Variants of a minibinder against cytochrome c oxidase assembly factor 5

The target is cytochrome c oxidase assembly factor 5 from core chlorophytes.

Target sequence: MSKSCKGLLKELVKCLRESDCMKTEGKPISECAKEVPECQGLRNAYSACKRGQLDARSRLRGNKGY

Starting binder sequence: HSEAELRRMEHKRELRRMAEIALRMVRRFRRVLERGANLSAAERRRHFDDVQTAVAIVFVLHAVYGIPPDAFMHFVEREFRDLRRLHNQ

Predicted starting complex, target first:
């Protein structure tokens, strides 16, 4: 099933919340987001999705850079 | 501005927009809890989880973008912690 960029973020949050980093070590999600290897694919997918989305938005706004 | 600077500026705008959305969700659900709305226990849990996810997403994005949370995001975090206390009562 295809997912929007927002859907990928929700999957990433779910992955992080189920990770040993959060469940076993009890670290905050922001710390775990930096270095949980089992969630890296979702992080990469989100970054690629968002990069394409931001580029399209910039073109629609006449590339004003804000 | 370089392309990298423009990208970072756009990331900061995105983070602010998402933090504002999360804050509205926190405040809306806080009002629901304070007014004793007609929610089943399951509905209450689901709505709280939606709010928690929205706040978590903003923190994750700060980490992904390498942009530290600003004062506004810290305010959103405090508002969410207050909501969590009410939810857990």
């Amino acid at each position: 099933m295809s997912k929007s960029c927002k859907g990928l973020l929700k999957e990433l949050v779910k992955c992080l919340r189920e990770s040993d980093c959060m469940k076993t070590e009890g670290k905050p999600i922001s710390e775990c987001a930096k270095e949980v290897p089992e969630c890296q694919g979702l992080r990469n997918a989100y970054s690629a999705c968002k990069r394409g989305q931001l580029d399209a938005r910039s073109r629609l706004r006449g590339n004003k850079g804000y | 501005h370089s392309e990298a600077e423009l990208r970072r500026m756009e990331h900061k705008r995105e983070l602010r927009r998402m933090a504002e959305i999360a804050l509205r969700m926190v405040r809306r659900f806080r009002r629901v809890l304070e007014r004793g709305a007609n929610l089943s226990a399951a509905e209450r849990r689901r709505h709280f989880d939606d709010v928690q996810t929205a706040v978590a997403i903003v923190f994750v994005l700060h980490a992904v973008y390498g942009i530290p949370p600003d004062a506004f995001m810290h305010f959103v975090e405090r508002e969410f912690r207050d909501l969590r206390r009410l939810h857990n009562q």

Every structure described here, and every gain, loss or tie, is estimated by computation rather than measured.

1. We begin with L6A, in the binder's first helix, and it is predicted to bind worse than the starting design. L6 has no consistent contact with the target at this stage, yet with alanine there the model cannot place the binder reliably. The contacts leave this result unexplained, and we keep the starting design.

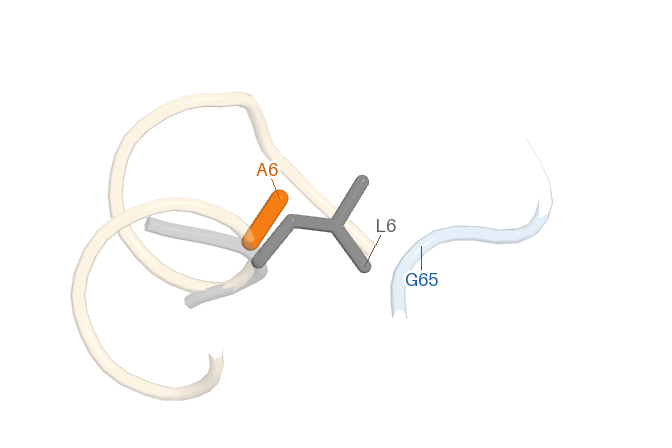
L6A is laid onto the earlier design's pose near target G65, with the old side chain in gray, the new one in orange and the target in blue. Only one of the repeated predictions is pictured each time, with dashes for its possible hydrogen bonds; the description keeps to bonds found in a majority of the models.

2. V64I, in the binder's second helix, comes out far ahead in the prediction. Valine only grazes target R43 and S47, whereas isoleucine rests against R43. It keeps valine's branched, nonpolar shape and adds one carbon, which probably gives it the reach to meet the hydrocarbon part of the arginine side chain. We carry V64I forward.

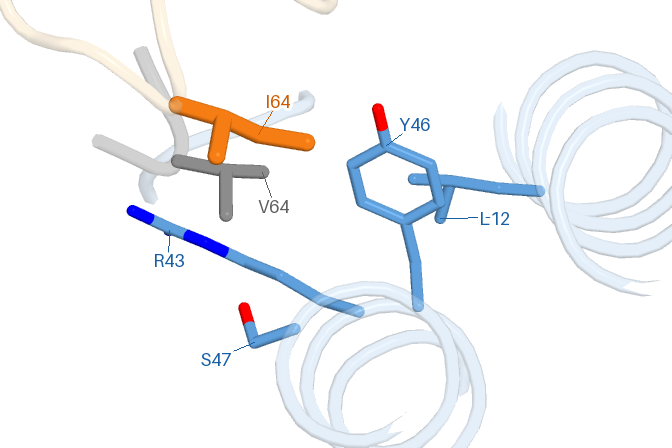
V64I is shown with target L12, R43, Y46 and S47.

3. Back in the first helix, L6P reduces predicted binding relative to the best design so far. In that design, binder L6 lies against target Y66, and proline does not hold the contact. Proline also lacks the backbone NH used in helical hydrogen bonds, so either lost packing or a disturbed helix could be responsible. Leucine stays.

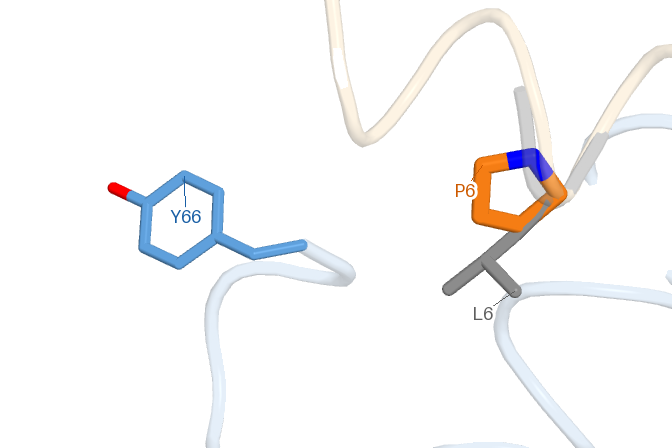
L6P is shown beside target Y66.

4. With A63W, in the second helix, the design is much less likely to bind, by the model. The small alanine sits against target S30 and K34. Tryptophan meets target K34 and R43 instead, and the binder shifts. New contacts appear: binder D49 forms a salt bridge with target R17, binder F59 meets target S30, and binder I64 meets target Y46. But binder V60 leaves target L16 and I29, and binder E14 loses its hydrogen bond to target Y46. The large ring seems to lever the helix out of a close fit, so we keep alanine.

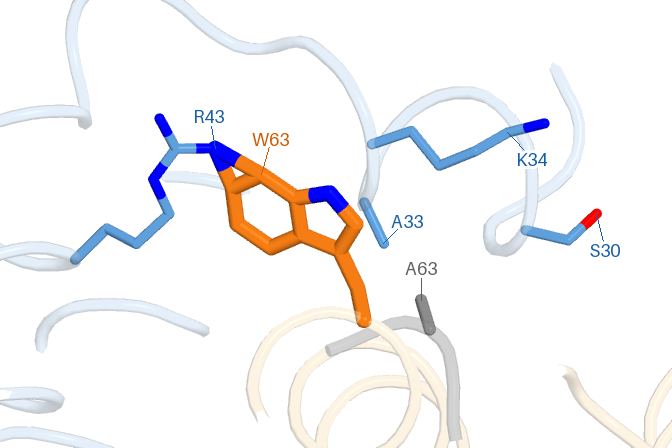
A63W appears with target S30, A33, K34 and R43.

5. Next is I64Y, which is strongly disfavored by the calculation. Isoleucine leans on target R43, while the tyrosine variant has no dependable binding arrangement, so we cannot say what its ring touches. A long, rigid aromatic side chain may simply be too large for this spot. The change is dropped.

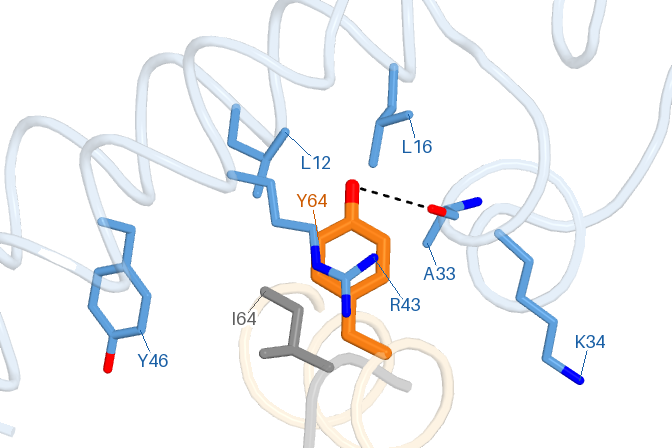
I64Y is shown among target L12, L16, A33, K34, R43 and Y46.

6. V60M, about one helical turn away, is predicted to bind far worse. Binder V60 nestles among target L12, L16, I29 and A33, a nonpolar pocket. With methionine, the binder's placement becomes uncertain. Methionine is nonpolar too, but longer and more flexible, which suggests that this pocket selects for size and shape as well. We retain valine.

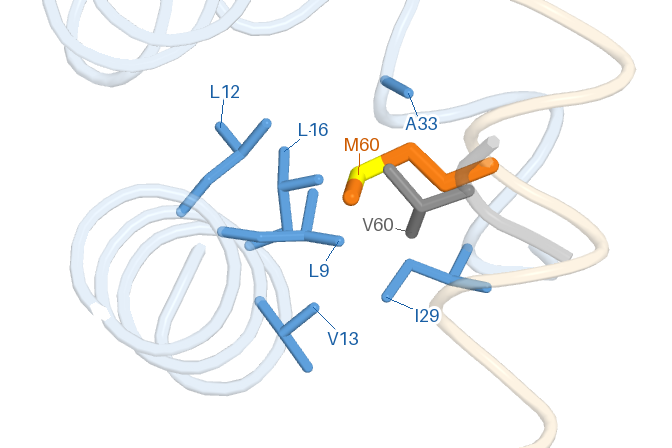
V60M is drawn with target L9, L12, V13, L16, I29 and A33.

7. Predicted binding is essentially unchanged by E10D, in the first helix. Binder E10 makes a salt bridge with target R57. Aspartate carries the same charge on a shorter side chain and finds no lasting partner. That bridge therefore appears to contribute little, and the best design so far keeps its glutamate.

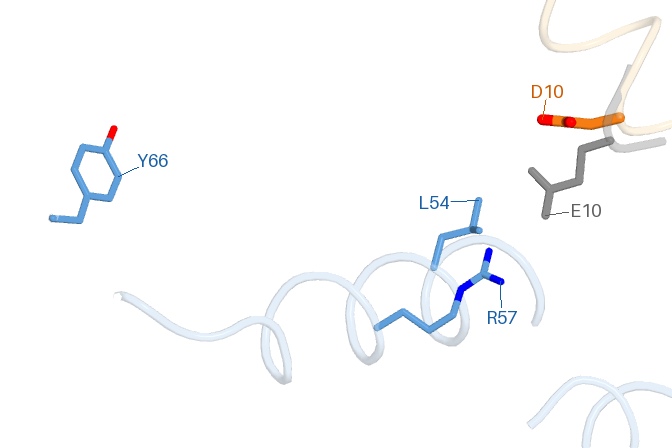
E10D is shown with target L54, R57 and Y66.

8. Y65K, in the second helix, comes out far behind in the prediction. Binder Y65 forms a hydrogen bond with target Y46, whereas lysine makes no stable contact. The binder also shifts, and its E14 loses both a hydrogen bond to target Y46 and a salt bridge with target K50. The tyrosine may help seat both helices in a way that a flexible, charged side chain cannot. We keep it.

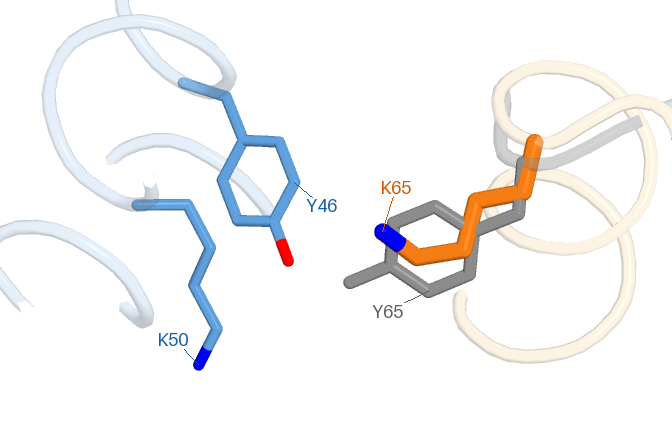
Y65K appears alongside target Y46 and K50.

9. The calculation neither favors nor disfavors F59Y, also in the second helix. Both rings only brush target I29 and S30, so the added hydroxyl gains no evident partner. Elsewhere, the salt bridge from binder E14 to target K50 disappears, as does the hydrogen bond from binder Y65 to target Y46. Losing those particular bonds is thus unlikely to be the whole explanation for Y65K. F59Y is not carried forward.

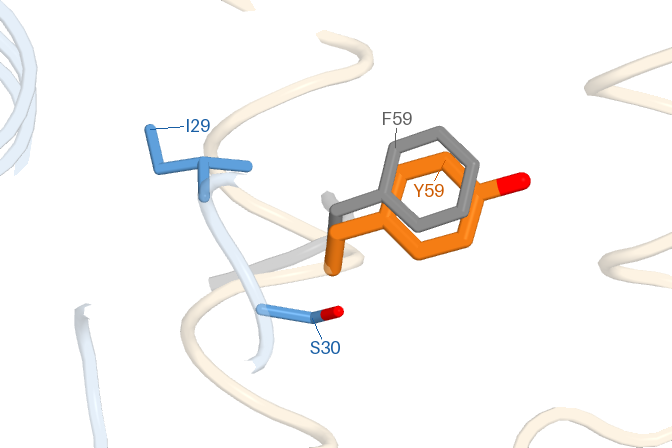
F59Y is shown beside target I29 and S30.

10. E10R reverses a charge in the first helix, and the design is predicted to bind worse. The salt bridge to target R57 goes, and the new arginine makes no regular contact with the target. Since aspartate gives up the same bridge at no apparent cost, positive charge near R57 is a possible cause, though the contacts do not establish it. Glutamate stays.

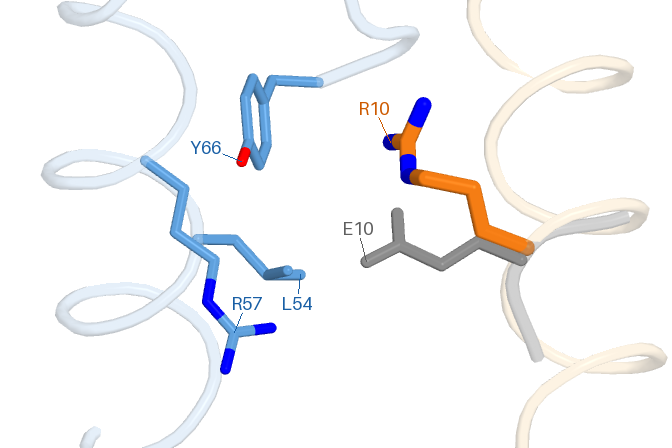
E10R is drawn with target L54, R57 and Y66.

11. R13L, a turn further along the first helix, comes out about level in the prediction. Neither the binder's arginine nor the leucine replacing it engages the target consistently. This probably explains why trading a charged side chain for a nonpolar one matters so little here. The best design so far stands.

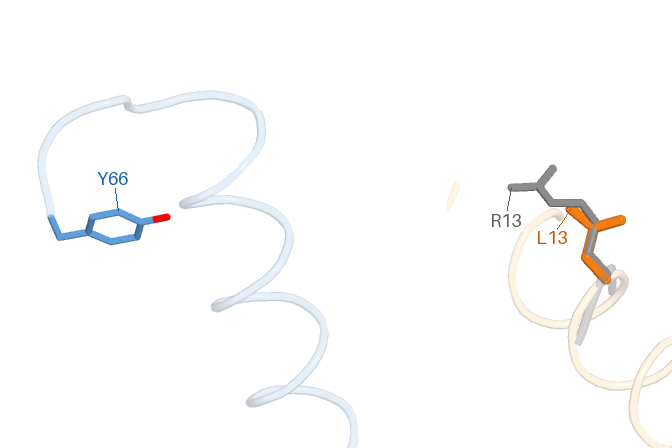
R13L is shown with target Y66.

12. We return to the second helix with I64T, and predicted binding is sharply reduced. Where isoleucine fits against target R43, threonine leaves the model unsure how the binder sits. Threonine branches at the same carbon as isoleucine, but it is shorter and bears a hydroxyl. Branching alone appears insufficient without nonpolar reach, and we set the change aside.

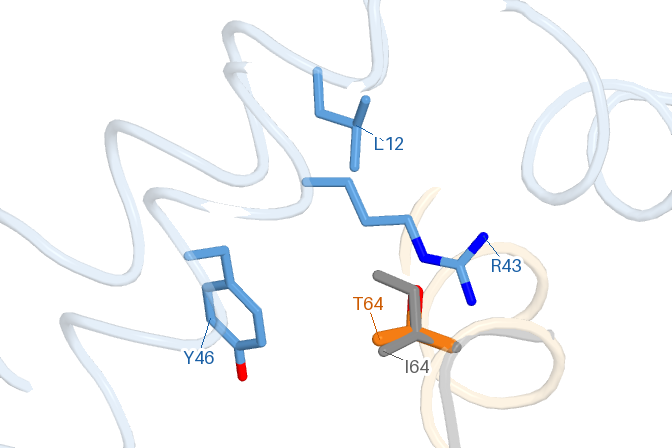
I64T is laid onto the earlier design's pose, with target L12, R43 and Y46.

13. At the same position, I64R makes the design far less likely to bind, by the model. Again no reliable arrangement emerges. Arginine would bring a long, positive side chain to where isoleucine meets target R43, itself positive, so crowding and repulsion are both plausible. Isoleucine stays, ahead of valine, tyrosine, threonine and arginine.

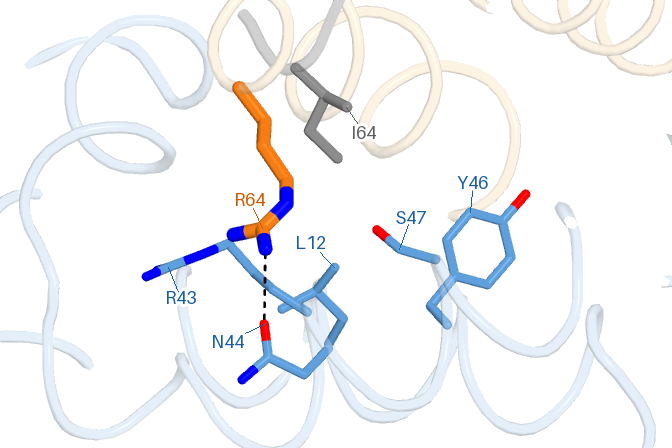
I64R appears with target L12, R43, N44, Y46 and S47.

14. V60L adds a single carbon and is heavily disfavored by the calculation. Valine fits closely against target L12, L16, I29 and A33. With leucine, the binder adopts a different pose, and the side chain only skims target L9, L12, V13 and A33. Taken with methionine, this points to a pocket with little room for anything longer than valine, which we keep.

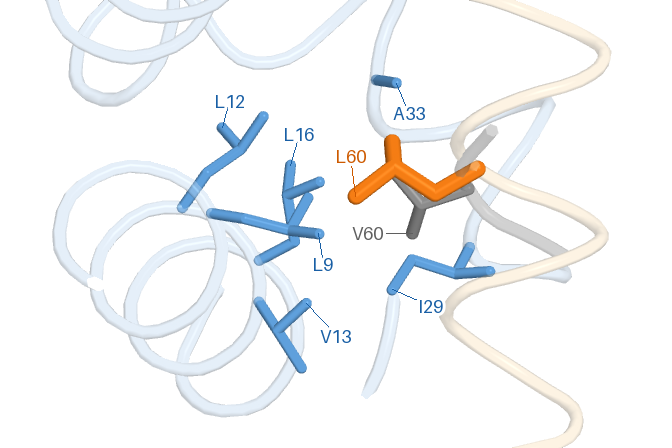
V60L is shown among target L9, L12, V13, L16, I29 and A33.

15. Next door, F59Q improves predicted binding. Phenylalanine makes only glancing contact with target I29 and S30, while glutamine settles against I29. A flexible side chain can perhaps lay its methylene groups on the isoleucine and leave its amide in water, a fit that the rigid phenylalanine and tyrosine rings may be unable to match. F59Q joins V64I in the best design so far.

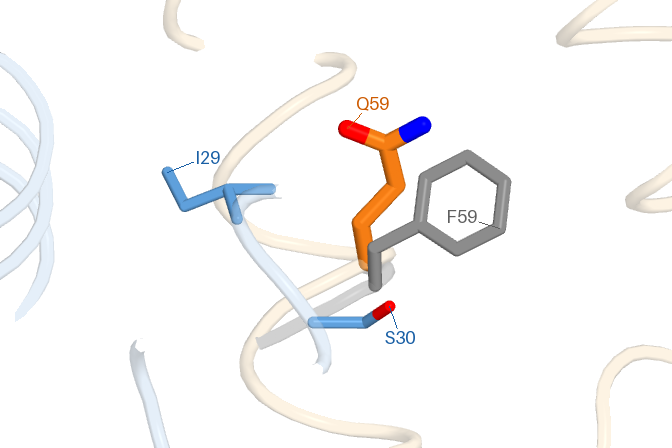
F59Q is drawn beside target I29 and S30.

16. I57N, in the second helix, comes out behind that design in the prediction. Both isoleucine and asparagine lie against target L9, but a polar amide is probably a poorer partner for leucine. The nearby packing changes too: binder A56 loses target V13, while binder V60 gains V13 and loses target A33. A contact can persist even when its chemistry is less suitable. We retain isoleucine.

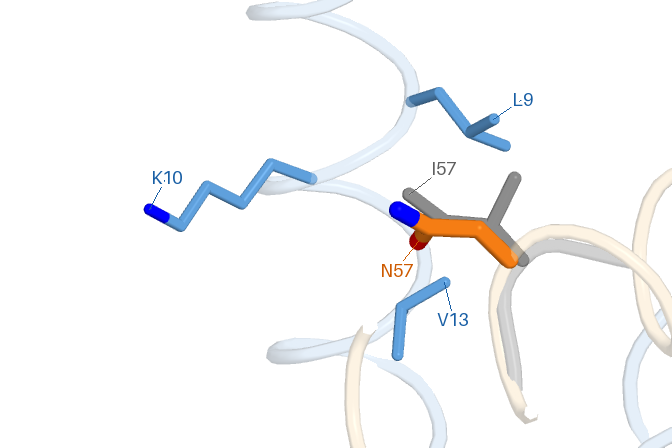
I57N is shown with target L9, K10 and V13.

17. With A56F, the neighboring position, the design is predicted to bind better. Alanine reaches only target V13, whereas phenylalanine spreads across target V13, R17, M22 and I29. Binder Q52 gives up its packing against target R17, but the ring's coverage of this largely nonpolar patch appears to outweigh the loss. We carry A56F forward.

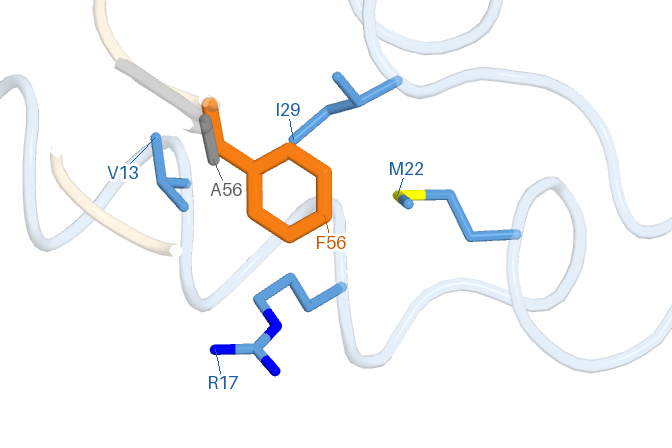
A56F appears with target V13, R17, M22 and I29.

18. E10R, now made in the design carrying F59Q and A56F, leaves predicted binding about the same. Here binder E10 rests on target L54 and forms a salt bridge with target R57, while arginine only brushes L54. The same change is disfavored in trial 10, so its cost depends on the surrounding design. Better packing along the second helix may make this position matter less, although the contacts do not settle that. Glutamate is retained.

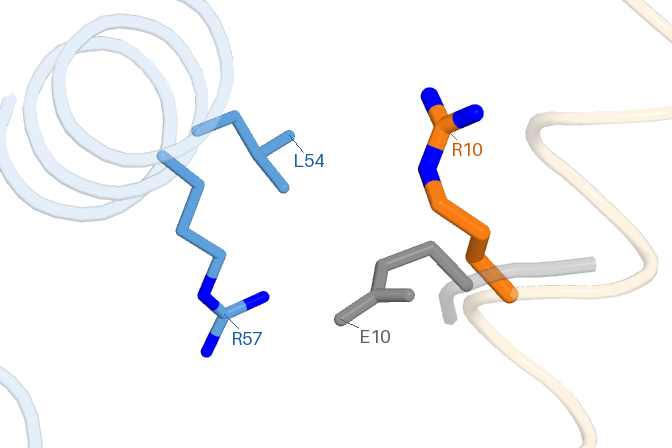
E10R is shown beside target L54 and R57.

The best design overall is the one from trial 17, combining V64I, F59Q and A56F. It is predicted to bind far better than the starting design, and its interface is modelled with confidence.

Final binder sequence: HSEAELRRMEHKRELRRMAEIALRMVRRFRRVLERGANLSAAERRRHFDDVQTAVFIVQVLHAIYGIPPDAFMHFVEREFRDLRRLHNQ

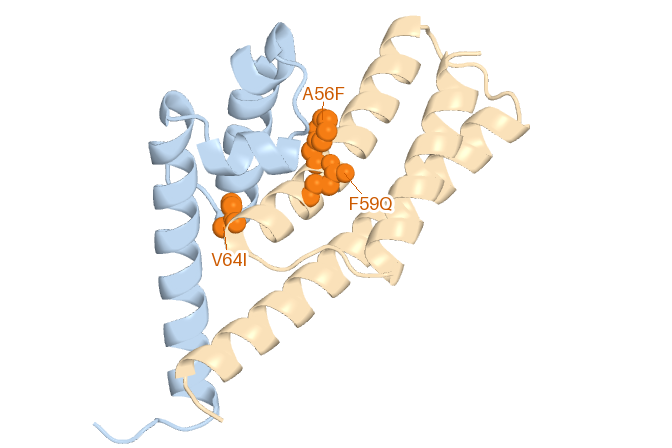
The whole final complex is shown with the target in pale blue, the binder in pale orange and the side chains that differ from the start as orange spheres.

So what does this target want from a binder? The predictions favor a closely fitted, mostly nonpolar face on the second helix, with each side chain sized to its site. Binder position 56 benefits from an aromatic ring over target V13, R17, M22 and I29. Position 60 prefers compact valine among target L12, I29 and A33, and position 64 prefers isoleucine against target R43. Small alanine suits position 63, by target S30 and K34. Nonpolar isoleucine suits position 57, on target L9, and flexible glutamine suits position 59, on target I29. Tyrosine is favored over lysine at position 65, beside target Y46. Binder L61 also contacts target L9 and Y46, though no trial tests it.

The first helix offers acidic partners for the target's basic residues: binder E3, E10 and E14 pair with target K64, R57 and K50, respectively. Only E10 is varied directly, and its salt bridge appears dispensable. At binder position 6, leucine is favored over alanine and proline.

The predictions argue most strongly against a longer side chain at binder position 60, a bulky ring at 63, a polar, charged or aromatic residue at 64, and lysine at 65. They also disfavor asparagine at 57. Added bulk helps where the target seems to have room for it, and even one carbon can decide the predicted outcome: it brings a large gain at position 64 and a large loss at position 60.